Our target is a carrier domain-containing protein from Bacteroidota: MDILNLIYESIDEINLDLESGKQIEKREDAILFGANSNLDSMGLVNLITIVEQKIEDITGEFISIADERAMSMEYNPFSDVSSLKKHVEMLLDENKN

Our starting binder is a nanobody, numbered sequentially along its chain: QVQLQESGGGLVQPGGSLRLSCAASGSISKDSMMGWYRQPPGKQREWVATIIGEVYTIYADSVKGRFAISRDNAKNTVYLQMNDLKPEDTAVYYCNADKGGYWSWGQGTQVTVSS

Co-folded model of the target and the binder:
């Protein structure tokens, strides 16, 4: 599974509802949440939901990405694409045994 | 720089209720993530609840159905309504908020559930 591409596809879906000047860029250092982000809290929640749905479609199993581990990390993994990718990779690795 | 200050802790009997407050001062986004954590005696700090924006809430399994997190963005304050309290809920409760990708933490408020 290509996690970066899965995140980019999720961004494409979010961008359908955003004005062209406010769309989220598809690159690893793109800001997703916080200062200088074009997403408000509802936009972030929608992105999280889309990522979770795409993982379930591929794996057949629902995995919450807004979980205790995400909330216990020193750096908020929802802040940018690179951090979200690493968090999702960690969750999927744990599910593989 | 943001500062977080918890209040509302105290001694309560099992089955009772408390409402914790956490006021933020300084620069914090109204769309930020804010949450509650607790450190029981002799244990590591554990996550309790998170609110994203005004209405999206997530709870640890151990408190689901008993605790409710809410937020008043006009006051820069997050709340934790704790109902049906049990002795195992005894802990120092901390709030946090996202700041620039890192969490800012309060100093904590003690909750003791004991007969």
């Amino acid at each position: 599974m290509d996690i970066l591409n899965l995140i980019y596809e999720s961004i494409d879906e979010i961008n359908l509802d955003l004005e062209s000047g406010k769309q989220i860029e598809k690159r690893e250092d793109a800001i997703l949440f916080g200062a200088n982000s074009n997403l408000d809290s509802m936009g972030l929640v929608n992105l999280i939901t889309i990522v979770e749905q795409k993982i379930e479609d591929i794996t057949g199993e629902f995995i919450s990405i807004a979980d205790e581990r995400a909330m216990s990390m020193e750096y908020n993994p929802f802040s940018d694409v690179s951090s979200l990718k690493k968090h999702v990779e960690m969750l999927l690795d744990e599910n593989k045994n | 720089q943001v500062q977080l200050q918890e209040s509302g802790g105290g001694l309560v009997q099992p089955g009772g209720s408390l409402r914790l407050s956490c006021a933020a001062s300084g620069s914090i986004s109204k769309d930020s993530m804010m949450g509650w954590y607790r450190q029981p005696p002799g244990k590591q700090r554990e996550w309790v609840a998170t609110i994203i924006g005004e209405v999206y809430t997530i709870y640890a399994d151990s408190v689901k159905g008993r605790f409710a997190i809410s937020r008043d963005n006009a006051k820069n304050t997050v709340y934790l309504q704790m109902n049906d309290l049990k002795p195992e809920d005894t802990a120092v409760y901390y709030c946090n908020a996202d700041k620039g990708g890192y969490w800012s933490w309060g100093q904590g408020t003690q909750v003791t559930v004991s007969s």

The site spans a target helix bearing S41 and V45, the nearby F33 and D40, and a stretch from E68 to N76. The nanobody's CDR1 and CDR2 cover the helix and its neighbors, its framework residues Y37 and W47 rest on target M71, and CDR3 follows target M73 to N76. Every structure and binding effect here is a model prediction, and experiments might tell a different story. Each design makes swaps in the reference, meaning the best nanobody so far.

We begin with Y56I in CDR2, where the tyrosine lies against target V45. Predicted binding is reduced, and we keep the starting reference. The model cannot place this design reliably, but a short, branched side chain may cover the helix less well than a ring.

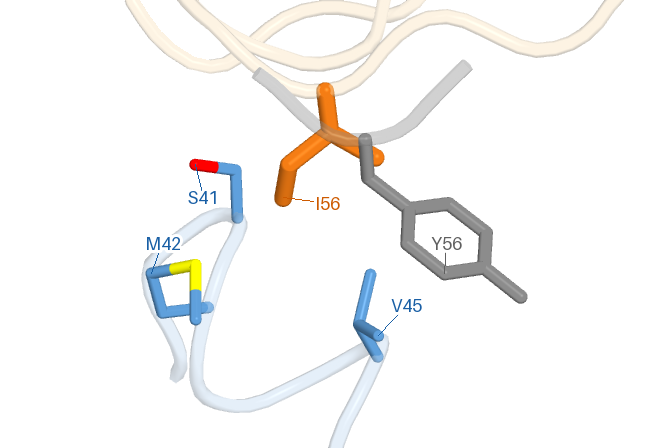
Y56I near target S41, M42 and V45, with the old side chain gray, the new one orange and target residues blue. Only one of the repeated predictions is pictured each time, with dashes for its possible hydrogen bonds; some don't hold up in repeat predictions, and the text doesn't count them.

S32G removes a CDR1 serine that only grazes target F33. The swap is predicted to be harmful and is dropped. Glycine grazes F33 too, so the contacts offer no explanation, though the loop may become too flexible.

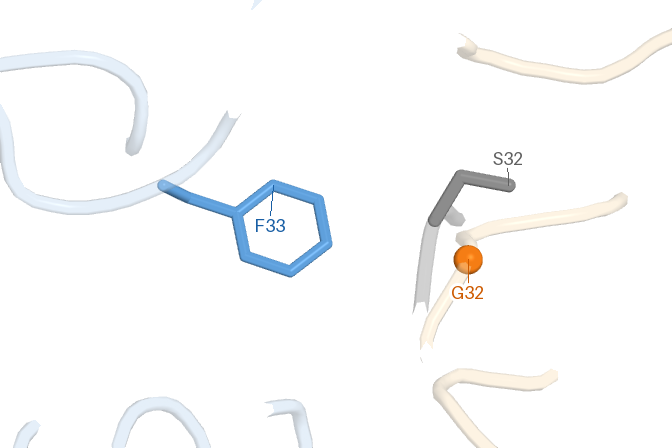
S32G beside target F33.

In CDR3 we try G101R, at a glycine whose backbone hydrogen-bonds to that of target N76. Predicted binding is essentially unchanged, so the reference stays. Arginine keeps that bond and adds a salt bridge to target D80 and a hydrogen bond to target S83, while binder W103 gains contact with target Y75. However, binder D98 loses its hydrogen bond to N76, and the gains and losses may cancel.

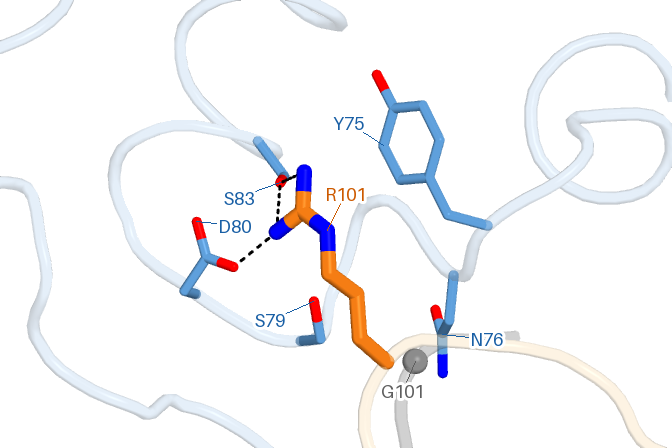
G101R with target Y75, N76, D80 and S83.

The next design is S29K+I52F+Y102W. In CDR1, S29 has no steady partner; in CDR2, I52 touches target S41 and V45; and in CDR3, Y102 rests on target E74 and Y75. Predicted binding is improved, and all three swaps enter the reference. K29 just brushes target G34, F52 lies on target L44 and V45, and W102 keeps the tyrosine's partners. Binder M33 and I58 also gain contacts, with target N76 and M71 respectively. Extra nonpolar burial is a plausible reason, but we cannot credit any single swap.

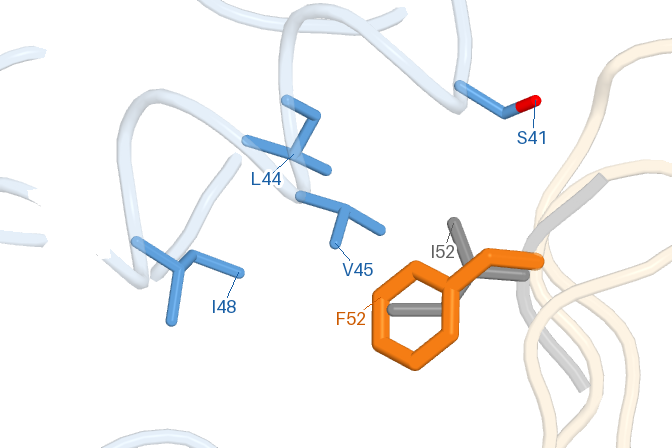
I52F with target S41, L44, V45 and I48.

G101K returns to the glycine that pairs with the backbone of target N76. This swap is predicted to stabilize the complex, and we carry it forward. Lysine preserves the pairing and lies against target Y75, as binder W103 now does. New hydrogen bonds join binder K29 to the backbone of target S37, and the backbone of binder G100 to N76. A few contacts go, including binder D98's bond to N76, but lysine's hydrocarbon stem against the tyrosine ring may more than compensate.

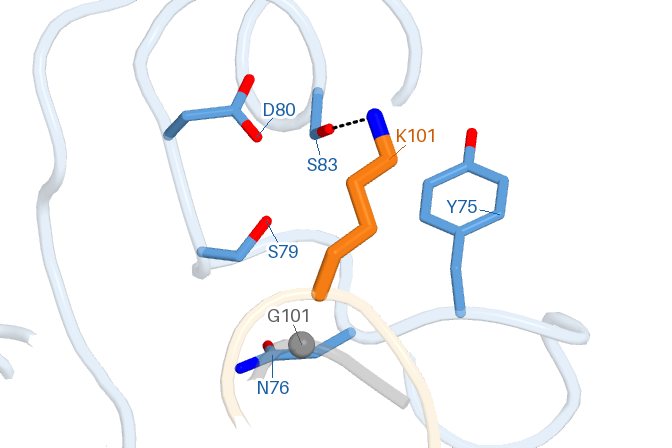
G101K with target Y75, N76, D80 and S83.

Next door, G100T replaces the glycine whose backbone now bonds to target N76. Predicted binding is sharply reduced, so glycine stays. Threonine finds no lasting contact, and binder K29 loses its bond to target S37. The loop may need a backbone shape that is easy for glycine and hard for a branched residue.

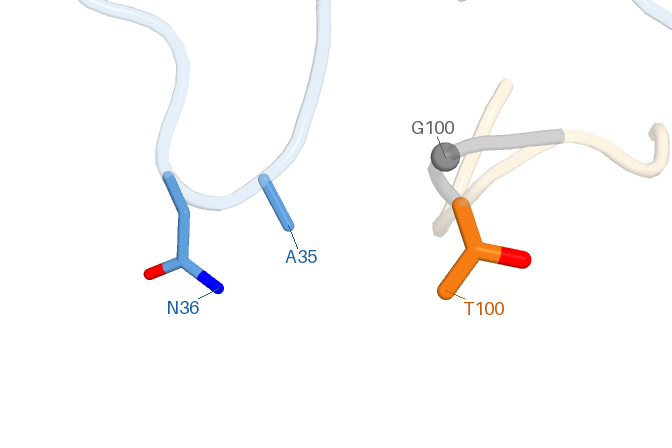
G100T near target A35 and N36.

D98L changes a CDR3 aspartate that now touches target G34 and hydrogen-bonds to the backbone of target A35. It is predicted to be very harmful, and we discard it. No dependable pose emerges. Leucine is similar in size but cannot accept a hydrogen bond, so it would probably leave that backbone without a partner.

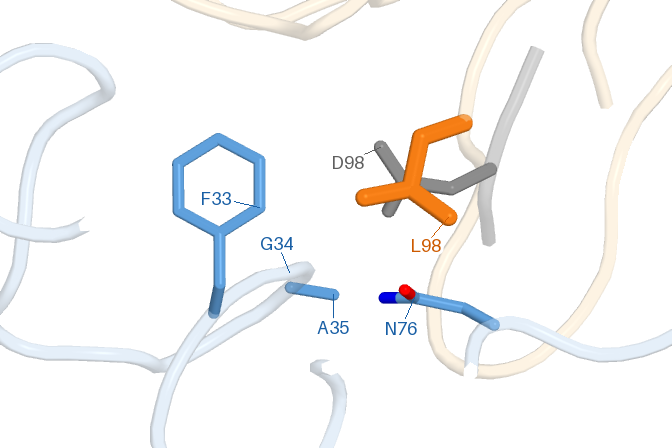
D98L with target F33, G34, A35 and N76.

Back in CDR2, G53P alters a glycine in faint contact with target S41. The swap is predicted to destabilize the complex strongly and is set aside. The model finds no convincing arrangement. Such a faint contact hardly explains this, but proline restricts the backbone and may distort the loop carrying binder F52 and Y56.

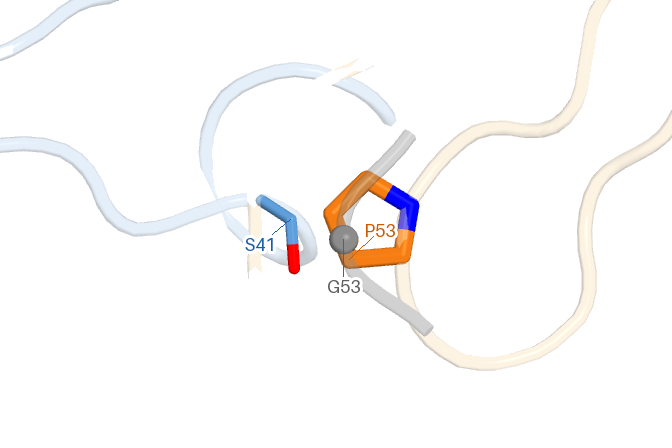
G53P beside target S41.

D31V takes us to CDR1, where the aspartate sits against target D40 and hydrogen-bonds to the backbone of target S41. Predicted binding is greatly reduced, and the reference stands. The pose becomes uncertain. Valine removes an acid from beside another acid, but its branched, nonpolar side chain probably fits badly against this polar backbone.

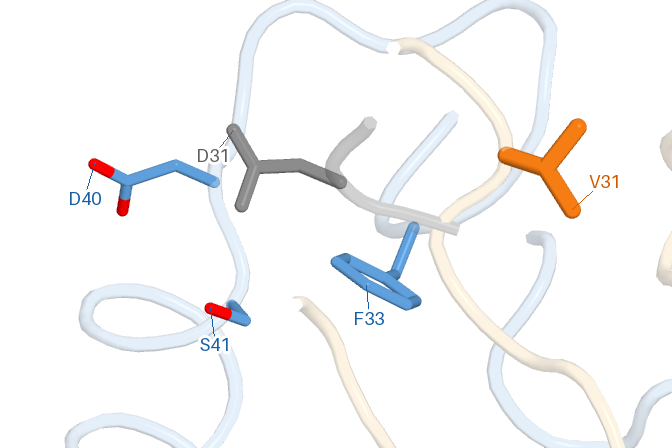
D31V overlaid on the reference pose, with target F33, D40 and S41.

Now consider K101R, at the lysine that lies on target Y75 and pairs with the backbone of target N76. This is predicted to be harmful, so we retain lysine. Arginine keeps the pairing and again reaches target D80 and S83, but it gives up Y75 and comes close to the like charge of target K86. An exposed salt bridge seems worth less here than contact with the ring, which fits arginine's earlier tie with glycine.

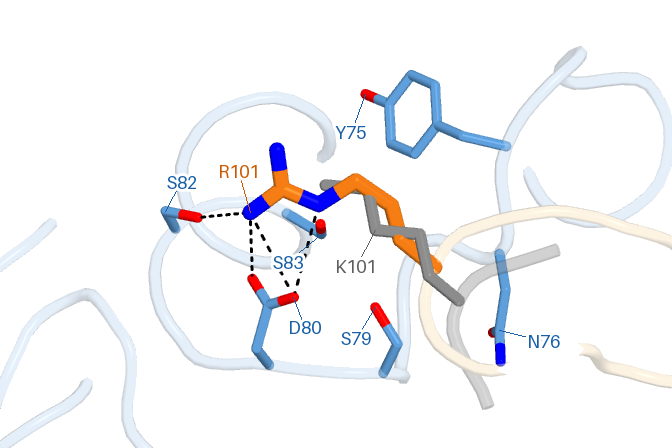
K101R with target Y75, N76, D80 and S83.

Then comes D31F+K101G+W103F. Binder D31 meets target D40 and S41, and K101 meets target Y75 and N76. In CDR3, W103 covers target E74 to N76 and hydrogen-bonds to the backbone of target M73. Together the swaps are predicted to be severely destabilizing, and none is kept. There is no trustworthy pose to inspect. The design removes two hydrogen-bonding side chains and undoes a helpful lysine, but we cannot divide the blame.

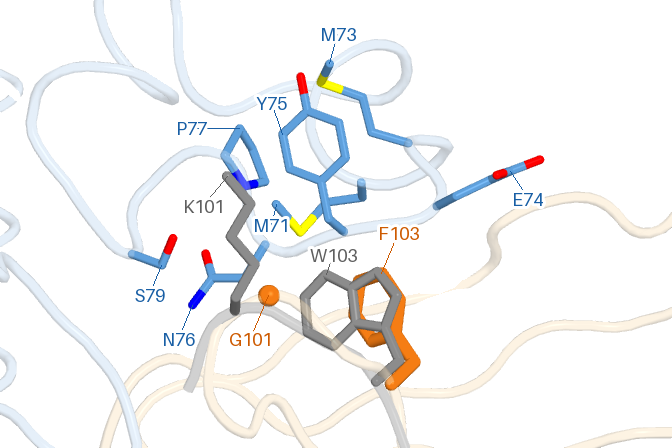
W103F and K101G overlaid on the reference pose, with target M71 and M73 to P77.

Y56W revisits the tyrosine resting on target V45. The swap is predicted to be helpful and gives us a new reference. Tryptophan spreads over target L44, V45, I48 and A66, and binder W103 gains target M71, although binder D31 loses its bond to target S41. Isoleucine, tyrosine and tryptophan thus fall in order of size, suggesting that this hydrophobic patch rewards broad coverage.

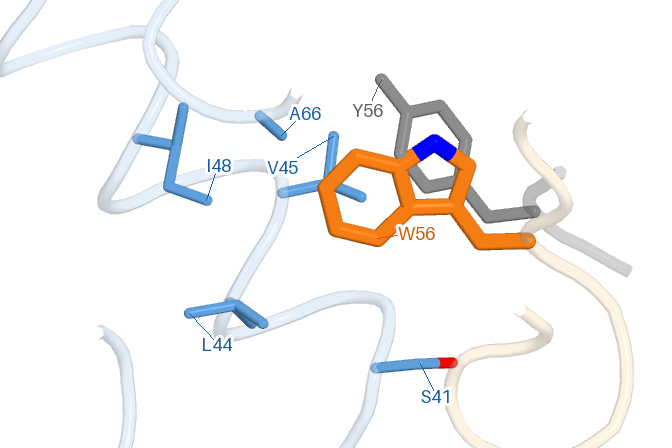
Y56W with target S41, L44, V45, I48 and A66.

Now W103F comes alone, replacing the tryptophan that touches target M71 and E74 to N76 and bonds to the backbone of target M73. Predicted binding is reduced, and tryptophan remains. Phenylalanine still covers E74 to N76 but loses M71 and the hydrogen bond. Binder F52 picks up M71, while binder M33 loses target F33. The indole probably matters both for its size and for its NH donor.

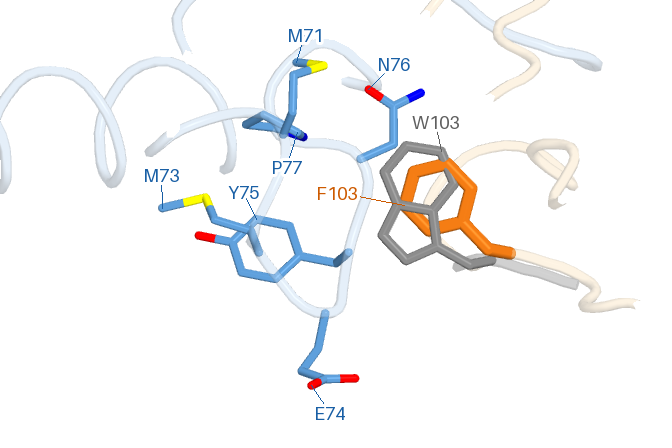
W103F with target M71 and M73 to P77.

F52H changes a ring that now nestles among target F33, L44 and F78. The swap is predicted to destabilize the complex substantially, and we leave it behind. The model settles on no clear pose. Histidine is smaller and more polar, and burying its nitrogens among these hydrophobic residues is likely costly.

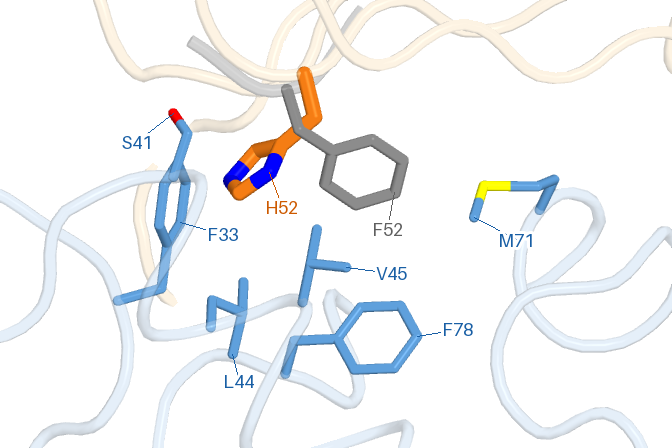
F52H with target F33, L44, V45, M71 and F78.

With D98Y we return to the aspartate that touches target G34 and bonds to the backbone of target A35. Predicted binding is much reduced, so aspartate stays. Again the placement is unreliable. Tyrosine can hydrogen-bond, but its hydroxyl sits beyond a bulky ring. Taken with leucine, this suggests a need for a compact acceptor.

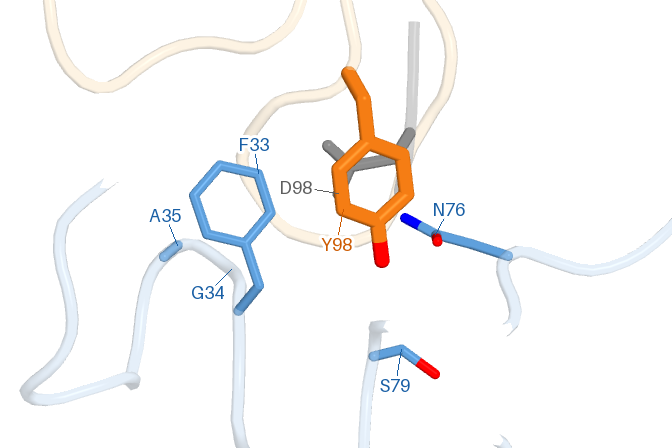
D98Y with target F33, G34, A35 and N76.

D31G removes the aspartate side chain whose remaining contact is target D40. It is predicted to be harmless but no better, and the reference holds. Glycine merely skims target F33 and G34, while binder K29 and K101 lose hydrogen bonds to target S37 and S83 respectively. Aspartate apparently contributes little in this reference, perhaps because D40 repels it.

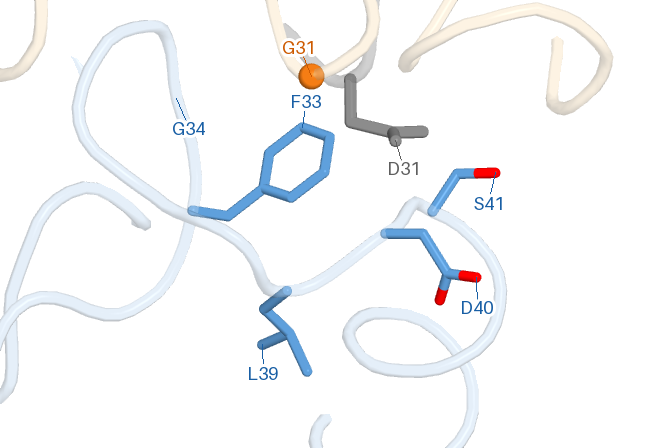
D31G with target F33, G34, D40 and S41.

D31N swaps the same aspartate, still against target D40, for its amide. Predicted binding is improved, and this becomes the reference. Asparagine touches target F33 and D40 and hydrogen-bonds to the backbones of target S37 and L39, although binder K29 and K101 lose the same bonds as with glycine. Since neither glycine nor valine helps, removing the charge seems insufficient. The amide's ability to donate hydrogen bonds probably makes the difference.

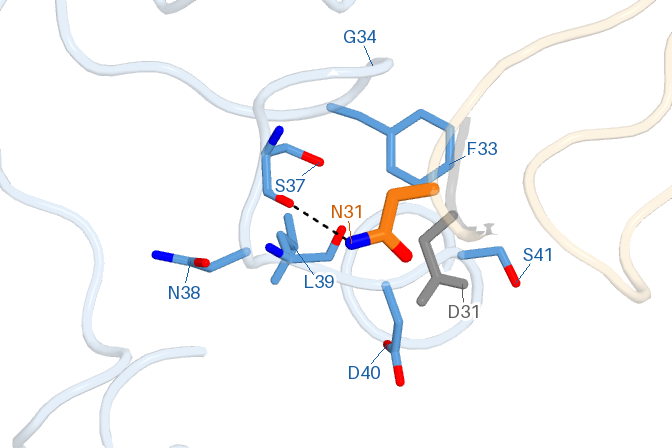
D31N with target F33, S37, L39 and D40.

That design is our overall best, carrying S29K+D31N+I52F+Y56W+G101K+Y102W. Its predicted binding is greatly improved over the start, and its modelled interface is confident.

Here is its sequence: QVQLQESGGGLVQPGGSLRLSCAASGSIKKNSMMGWYRQPPGKQREWVATIFGEVWTIYADSVKGRFAISRDNAKNTVYLQMNDLKPEDTAVYYCNADKGKWWSWGQGTQVTVSS

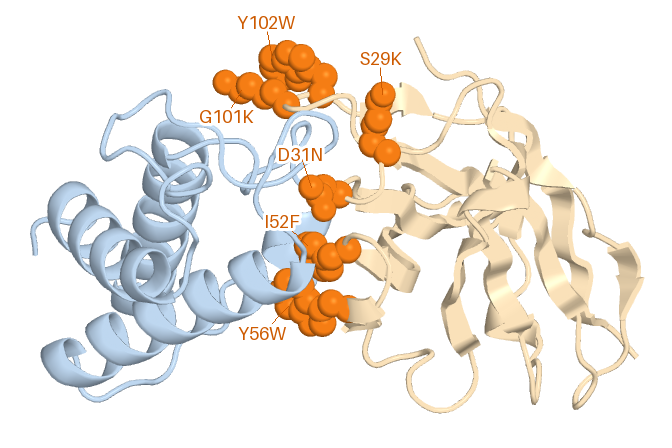
The whole final complex, with the target pale blue, the binder pale orange and the changed side chains as orange spheres.

So what does this target want? On its hydrophobic face, the predictions favor large aromatic side chains: binder F52 among target F33, L44, M71 and F78, and binder W56 across target L44, V45, I48 and A66. Binder M33, Y37, W47, T50 and I58 also surround target M71, though no swap tests them.

Along the target's loops, the predictions favor hydrogen bonds to exposed backbone, from binder N31 to S37 and L39, from D98 to A35, and from W103 to M73. At binder 101 they prefer lysine, lying on target Y75 while pairing with the backbone of N76. Binder K29 and W102 arrive only as part of a group, so their individual value is unknown.

The predictions argue against smaller side chains at binder 56 and 103, histidine at 52, valine at 31, nonpolar or bulky residues at 98, and trading lysine for arginine at 101. They also favor leaving binder S32, G53 and G100 alone, since residues that make little contact may still set the shape of a loop.